The target was a transposase IS200-like domain-containing protein from Gammaproteobacteria.

Target sequence: MDYETKSHCKYLIALHLILVVKYRKQLLIGELGQFLKATIKQLSMESDFDIEEIEIDKDHVHILMIISPKYSISQHVRNIKQLTTHKIWCYSPNLKKQFWKERTFWSDGYFVCSVGNASAETIRRYI

Starting minibinder sequence: QPPLRLTFIFSADDEDELAFFDKIFEKQKAAFEKQNFETKELARIKINGKTTIILLEAVKLPPQ

Modelled complex:
């Protein structure tokens, strides 16, 4: 698809995504919390999504993001989980050791809210 | 103009995770209903005997 068609298209999808730390461990505090926030923002520069807001609450994270319809919501969620897990393991080998049986830092599920082609401002207003 | 419509998707792999996401949705439902939204569960499916996927929507009602 050409750039101008996508840039003028009303196919952008705003999402409110919630990811939960495995076993609801309250690990997203202090330096780890700030590292995760920075990591998600950095990953968006290398990925097919844009980050509007990130809010961290000890055992879960709220992400307000914009995606194209090229990939499914579940594909974006899987990608974010895989990339952030890798970065967290590199950042804290001690956490990786505590999770030694787990392939991911996150619980297997997710919560998402979307407003079709509505803007991130619309979602922000009602969540 | 079509009414504002929000779609919610839960994907939960056990009963504890499902209960947690249900609590999150109930808080949002209460807030949306104060803003004159009506909420509905559209679908609930269980995959491989483990994963539950729930689809819900909230639709802004016309002013009364």
């Amino acid at each position: 698809m050409d750039y101008e068609t996508k840039s003028h298209c009303k196919y952008l999808i705003a999402l409110h995504l919630i990811l939960v730390v495995k076993y609801r461990k309250q690990l997203l505090i202090g330096e780890l919390g700030q590292f995760l926030k920075a990591t998600i923002k950095q990953l968006s520069m290398e990925s097919d999504f844009d980050i509007e807001e990130i809010e961290i609450d000890k055992d879960h994270v709220h992400i307000l993001m914009i995606i194209s319809p090229k990939y499914s919501i579940s594909q974006h969620v899987r990608n974010i989980k895989q990339l952030t897990t890798h970065k967290i393991w590199c950042y804290s080998p001690n956490l990786k050791k505590q999770f030694w049986k787990e392939r991911t830092f996150w619980s297997d599920g997710y919560f998402v809210c979307s407003v079709g082609n509505a803007s991130a401002e619309t979602i922000r207003r009602y969540i | 103009q079509p009414p504002l419509r929000l779609t919610f998707i839960f994907s939960a792999d056990d009963e504890d995770e499902l209960a947690f996401f249900d609590k999150i949705f109930e808080k949002q439902k209460a807030a949306f209903e104060k803003q004159n939204f009506e909420t509905k569960e559209l679908a609930r499916i269980k995959i491989n005997g483990k994963t539950t996927i729930i689809l819900l929507e909230a639709v802004k009602l016309p002013p009364q």

All structures and binding outcomes described here were predicted by a model, not measured.

## Step 1: F10Y

F10Y, in the binder's first strand, scored far above the starting design and became the running best. Both the old phenylalanine and the new tyrosine lay against target Phe111. Tyrosine keeps the aromatic ring and adds a hydroxyl, but no new hydrogen bond to the target appeared, so the contacts did not explain the gain.

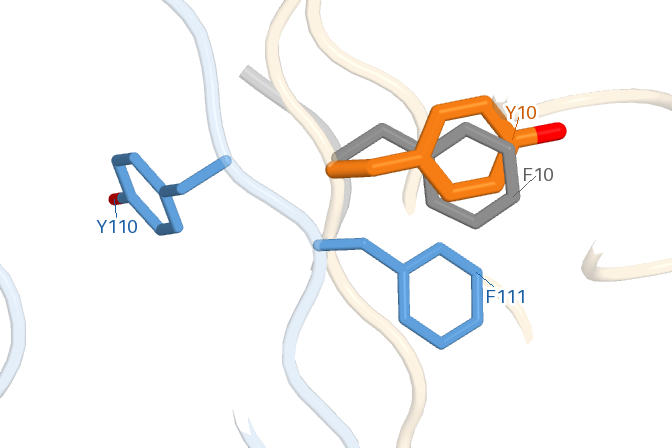
F10Y beside target Tyr110 and Phe111, with the old side chain gray, the new one orange and the target's residues blue. Throughout, dashed lines are the polar contacts of just the one model drawn; the text counts only contacts that most of the models share.

## Step 2: F37M

In the binder's second strand, F37M was predicted to diminish binding and was dropped. Methionine still reached Tyr126 on a target helix, as phenylalanine had. A flexible chain probably made a poorer partner for that tyrosine than a flat, rigid ring.

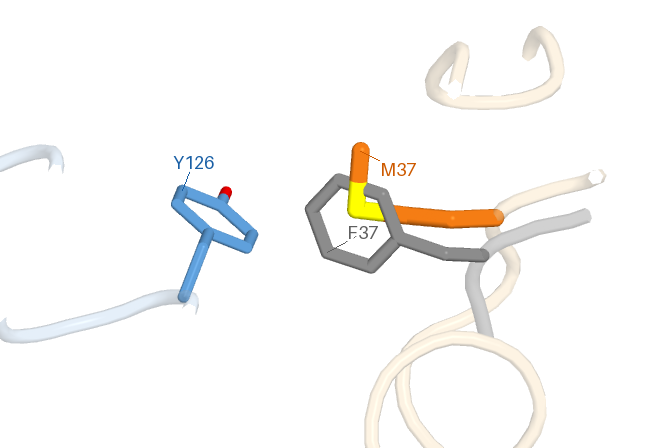
F37M beside target Tyr126.

## Step 3: F25W

F25W, in the binder's first helix, scored far below the running best. Binder Phe25 had rested against target Phe111, whereas the tryptophan variant could not be placed reliably on the target. The larger double ring may not have fitted the space that phenylalanine occupied.

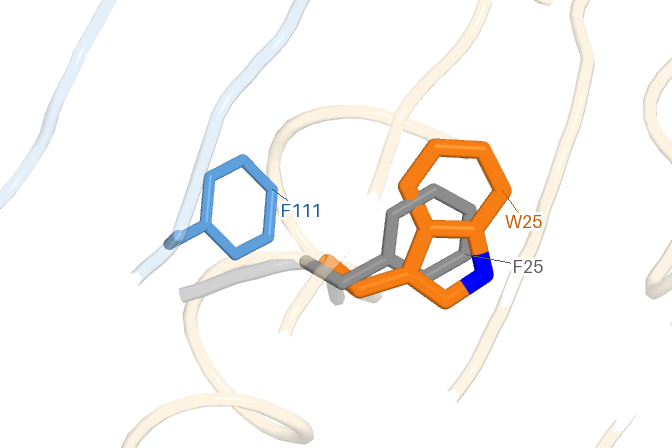
F25W with target Phe111.

## Step 4: F21I

The mutation F21I, one helical turn earlier, was predicted to diminish binding sharply. Binder Phe21 had spanned target Val20, Gly109, Tyr110 and Phe111, and with isoleucine the model found no convincing complex. Isoleucine is also hydrophobic, but its shorter, branched side chain probably could not cover the same patch.

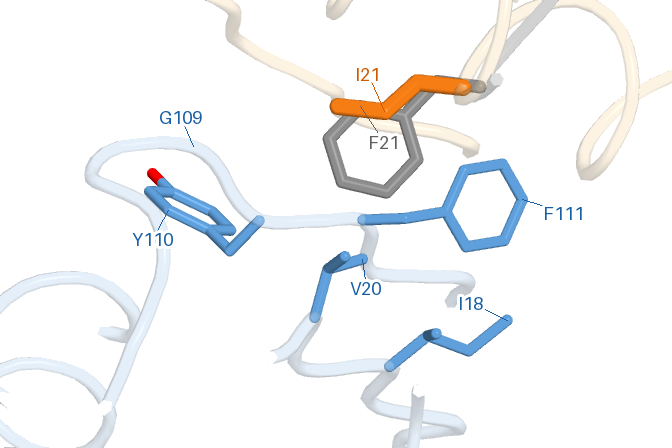
F21I among target Ile18, Val20, Gly109, Tyr110 and Phe111.

## Step 5: F25R

With F25R, the design scored far below the running best. The ring that had met target Phe111 gave way to a long, positively charged side chain, and the binder's placement became uncertain. Together with the tryptophan result, this suggested a site suited to a nonpolar ring of modest size.

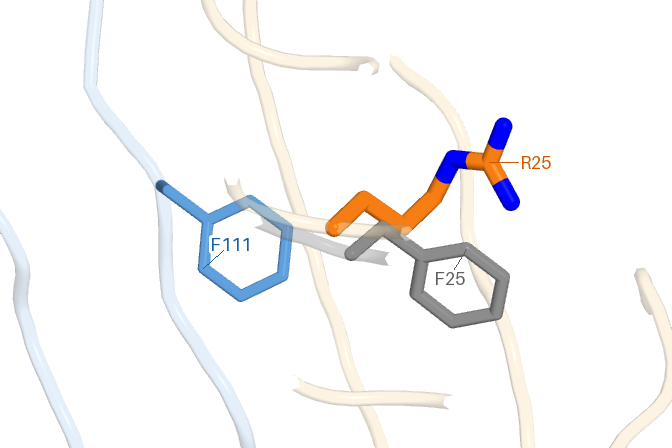
F25R next to target Phe111.

## Step 6: F21H

F21H was predicted to diminish binding greatly. No dependable pose remained to compare with binder Phe21's contacts at target Val20 and Gly109 through Phe111. Histidine keeps a flat ring but is smaller and more polar, so a ring alone seemed insufficient on this largely nonpolar surface.

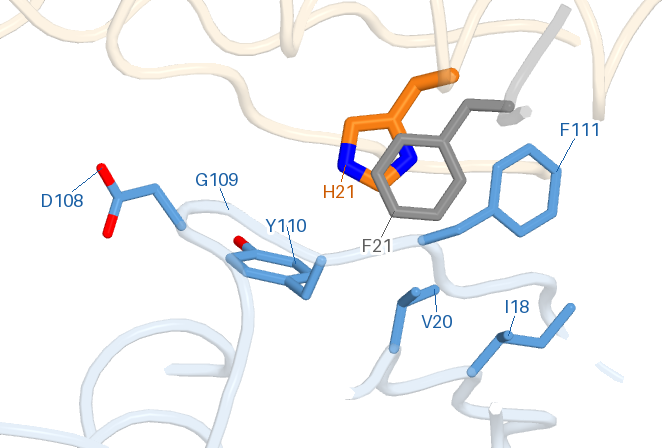
F21H with target Ile18, Val20, Asp108, Gly109, Tyr110 and Phe111.

## Step 7: F21M

The F21M variant scored far below the running best, and binder Phe21 stayed. Methionine is nonpolar and adaptable, yet it too left the binding geometry unresolved. The isoleucine, histidine and methionine results implied that the patch around target Val20 and Phe111 needed phenylalanine's breadth and hydrophobicity together.

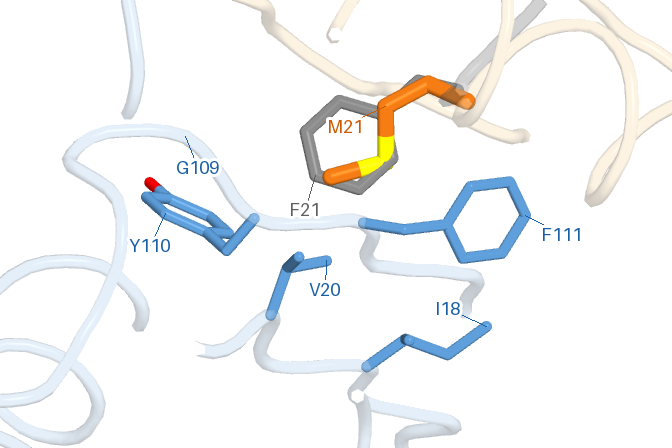
F21M near target Ile18, Val20, Gly109, Tyr110 and Phe111.

## Step 8: I24Y

I24Y, in the binder's first helix, scored below the running best. Tyrosine kept isoleucine's contacts with target Ile18 and Phe111 and also reached target His62. Elsewhere, binder Ile9 lost its packing against target Val112, and binder Gln28 parted from target Phe111. The bulkier residue may have gained its extra contact by disturbing the surrounding fit.

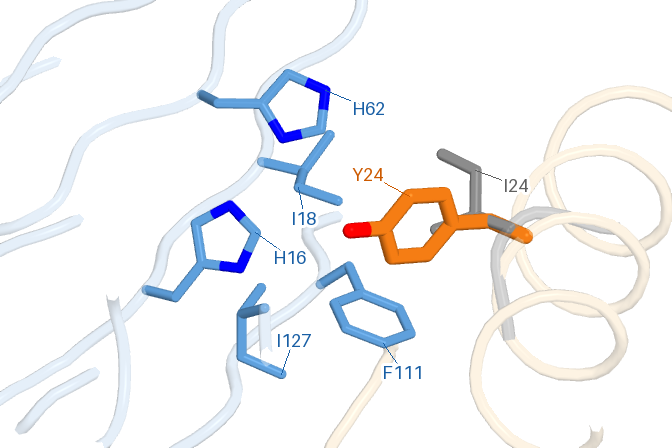
I24Y among target His16, Ile18, His62, Phe111 and Ile127.

## Step 9: I24F

At the same position, I24F was predicted to diminish binding severely. Like tyrosine, phenylalanine touched target Ile18, His62 and Phe111, while binder Gln28 lost its contact with target Phe111. Both rings seemed to fit less well than the compact isoleucine, which was retained. The contacts did not show why phenylalanine cost more.

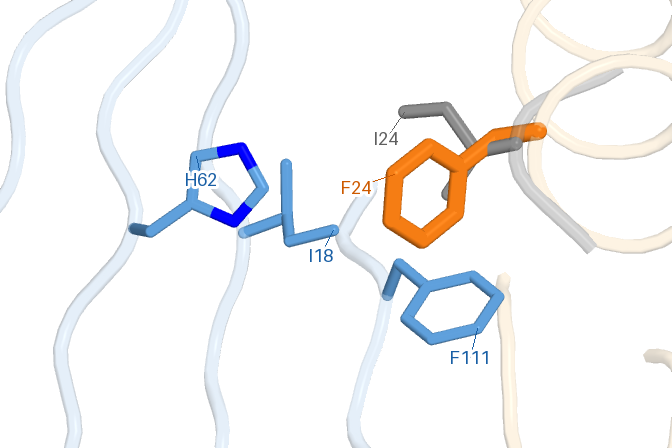
I24F with target Ile18, His62 and Phe111.

## Step 10: S11T

S11T, in the binder's first strand, was predicted to boost binding and joined F10Y in the running best. Threonine preserved serine's packing and backbone hydrogen bond with target Tyr110. The gain came despite lost packing between binder Ile9 and target Val112, and between binder Phe32 and Gln35 and target Tyr126. Threonine's branched side chain favors an extended backbone, which may have steadied the pairing of binder and target strands.

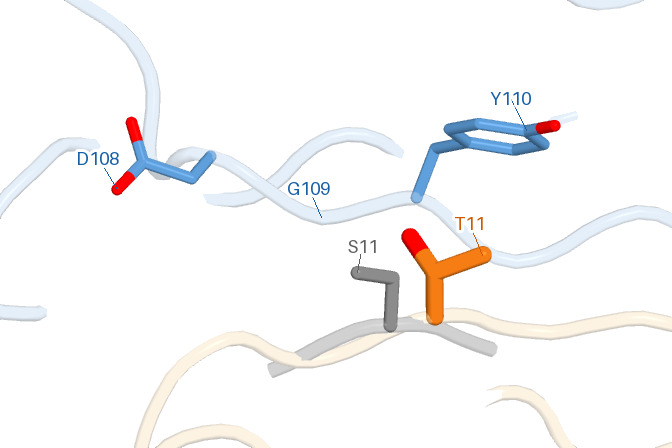
S11T beside target Asp108, Gly109 and Tyr110.

## Step 11: D13N

The binder loop mutation D13N scored about level with the running best and was not kept. Asparagine stayed against target Asp108 while removing a close pairing of negative charges, and binder Leu4, Phe32 and Phe37 gained contacts with target Tyr126. The repulsion may have cost little to begin with, perhaps because water screened it.

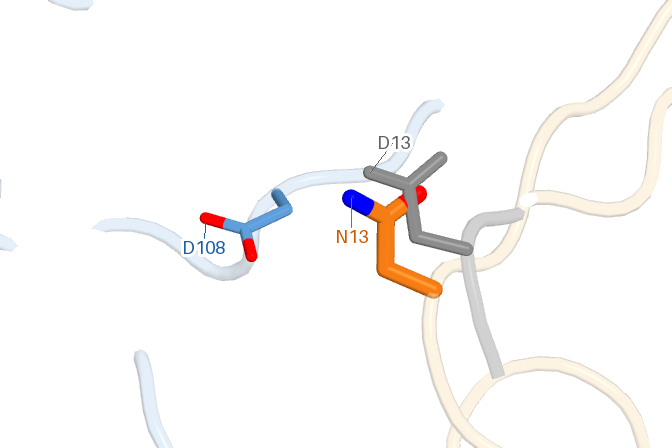
D13N next to target Asp108.

## Step 12: Y10I

Y10I left predicted binding essentially unchanged, so binder Tyr10 remained. Isoleucine maintained the contact with target Phe111, while binder Thr11 and Glu17 gained packing against target Gly109 and binder Phe21 reached target Ile18. Neither a ring nor a hydroxyl appeared essential here. Isoleucine's strong preference for strands may have compensated for their loss.

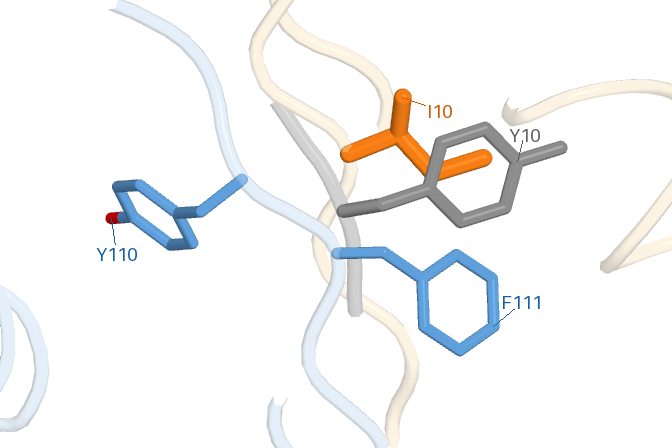
Y10I with target Tyr110 and Phe111.

## Step 13: Y10L

Y10L scored below the running best. Leucine still met target Phe111, and binder Ile9 and Thr11 gained packing with target Val112 and Gly109, respectively. However, binder Glu17 lost its hydrogen bond to the backbone of target Gly109. Since leucine and isoleucine are the same size, their different results pointed to shape or strand preference.

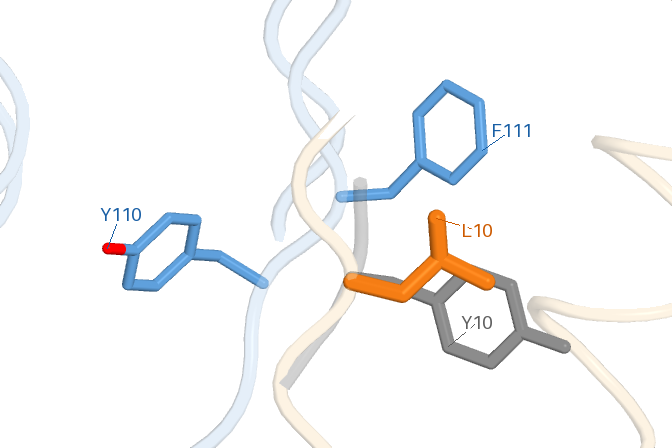
Y10L beside target Tyr110 and Phe111.

## Step 14: L6E

In the binder's first strand, L6E scored on a par with the running best and was not carried forward. Leucine had lain against target Cys113 and Val115. Glutamate touched target Val115 and Ser119 and formed hydrogen bonds with target Ser114, Ser119 and the Gly116 backbone. Binder Thr7 added a backbone hydrogen bond to target Ser114, and binder Phe32 reached target Ser119 and Ile123. These gains may only have offset the lost nonpolar packing and the cost of drawing a charge out of water.

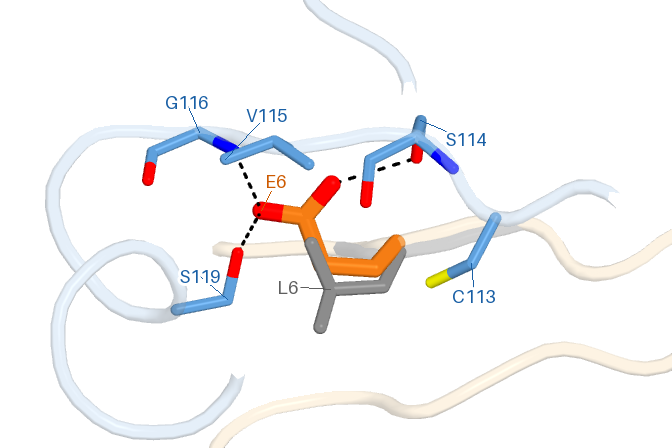
L6E with target Cys113, Ser114, Val115, Gly116 and Ser119, the old binder laid onto the new pose.

## Step 15: Y10M

Y10M was predicted to diminish binding substantially. Methionine touched target Phe111 as tyrosine had, and binder Ile9 regained packing with target Val112, so the contacts offered no reason for the drop. Every residue tried at binder position 10 reached target Phe111, showing that this contact alone was a poor guide to the outcome.

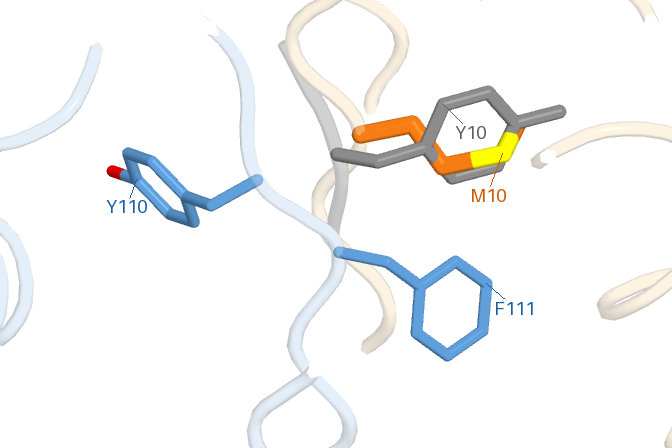
Y10M near target Tyr110 and Phe111.

## Step 16: F20D

F20D, in the binder's first helix, scored far below the running best. Binder Phe20 had covered target Val20, Arg24 and His60, but the aspartate variant had no trustworthy placement. Although aspartate can pair with arginine, its short, charged side chain probably could not replace the ring's broad packing surface.

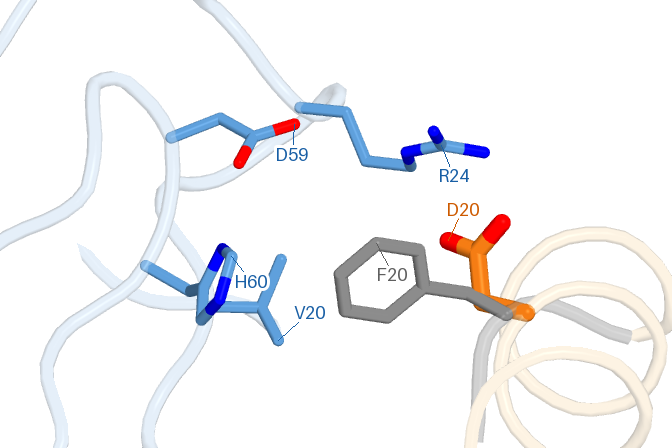
F20D with target Val20, Arg24, Asp59 and His60, the variant laid onto the earlier design's pose.

## Step 17: T11F

The mutation T11F was predicted to diminish binding and was set aside. Phenylalanine retained the backbone hydrogen bond and packing with target Tyr110, and binder Phe32 regained contact with target Tyr126. With serine, threonine and phenylalanine all making the same local contacts, threonine's advantage plausibly lay in its compact, branched shape.

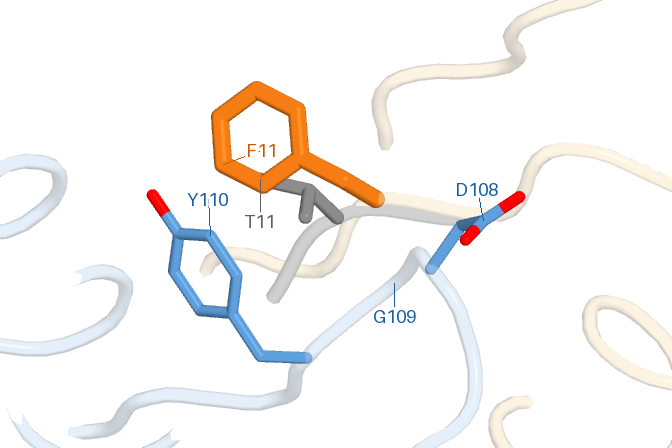
T11F beside target Asp108, Gly109 and Tyr110.

## Step 18: I45Y

I45Y, in the binder's second strand, made no appreciable difference to predicted binding and was not kept. Neither side chain touched the target consistently, which probably explained the tolerance. Binder Thr11 gained a hydrogen bond to the backbone of target Tyr110, without evident benefit.

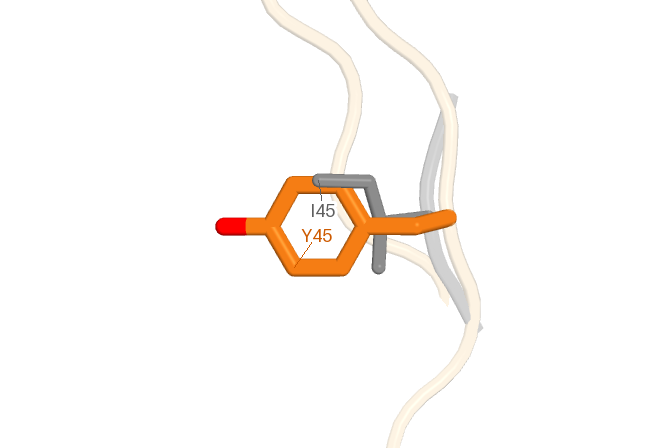
I45Y with the old binder laid onto the new pose and no target residue close enough to draw.

## Step 19: E17V

E17V, in the binder's first helix, scored above the running best and was kept. Glutamate had formed hydrogen bonds with target Ser107 and the Gly109 backbone, whereas valine only grazed target Ser107 and Asp108. Target Gly109 gained packing from binder Thr11 and lost it from binder Phe21. Removing a negative charge near target Asp108 may have outweighed the lost hydrogen bonds, though the contacts did not establish this.

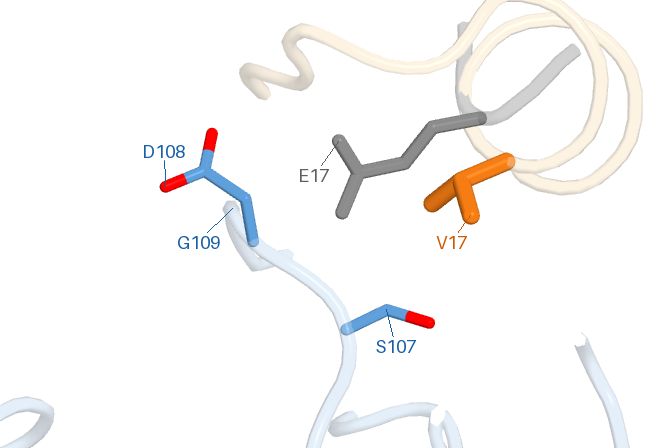
E17V with target Ser107, Asp108 and Gly109.

## The final design

The overall best design carried F10Y, S11T and E17V. It scored far above the start, and its interface was predicted with confidence.

Final sequence: QPPLRLTFIYTADDEDVLAFFDKIFEKQKAAFEKQNFETKELARIKINGKTTIILLEAVKLPPQ

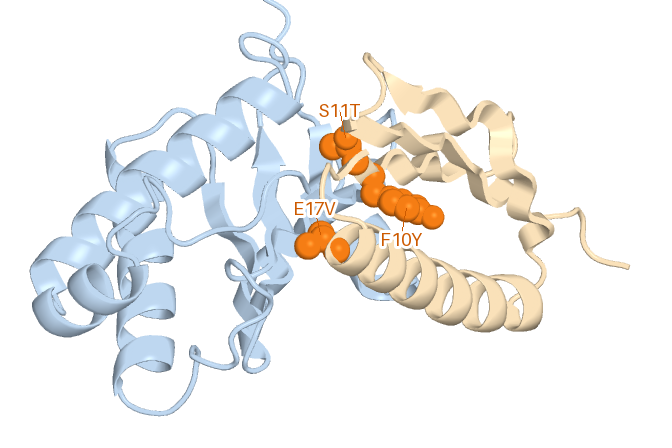
The whole final complex, with the target pale blue, the binder pale orange and the side chains that differ from the start as orange spheres.

## What the predictions favored

The predictions favored a binder strand paired with the target's, through backbone hydrogen bonds from binder Thr7, Ile9 and Thr11 to target Ser114, Val112 and Tyr110. Threonine suited binder position 11 better than serine or phenylalanine. Position 10 did best with tyrosine or isoleucine, and less well with leucine, methionine or phenylalanine.

Target Phe111 was the hub of the modelled packing, surrounded by binder Phe8, Tyr10, Phe21, Ile24, Phe25 and Gln28. On the binder helix, the predictions favored phenylalanine at positions 20, 21 and 25, compact isoleucine at 24, and valine over glutamate at 17. Against target Tyr126, binder position 37 did better with phenylalanine than methionine. Binder positions 6, 13 and 45 tolerated the one mutation tried at each.

The main changes to avoid, by these predictions, were replacing binder Phe20, Phe21 or Phe25, placing methionine at position 10, and putting an aromatic ring at 24. Preserving the nonpolar fit appeared to matter more than adding contacts or hydrogen bonds.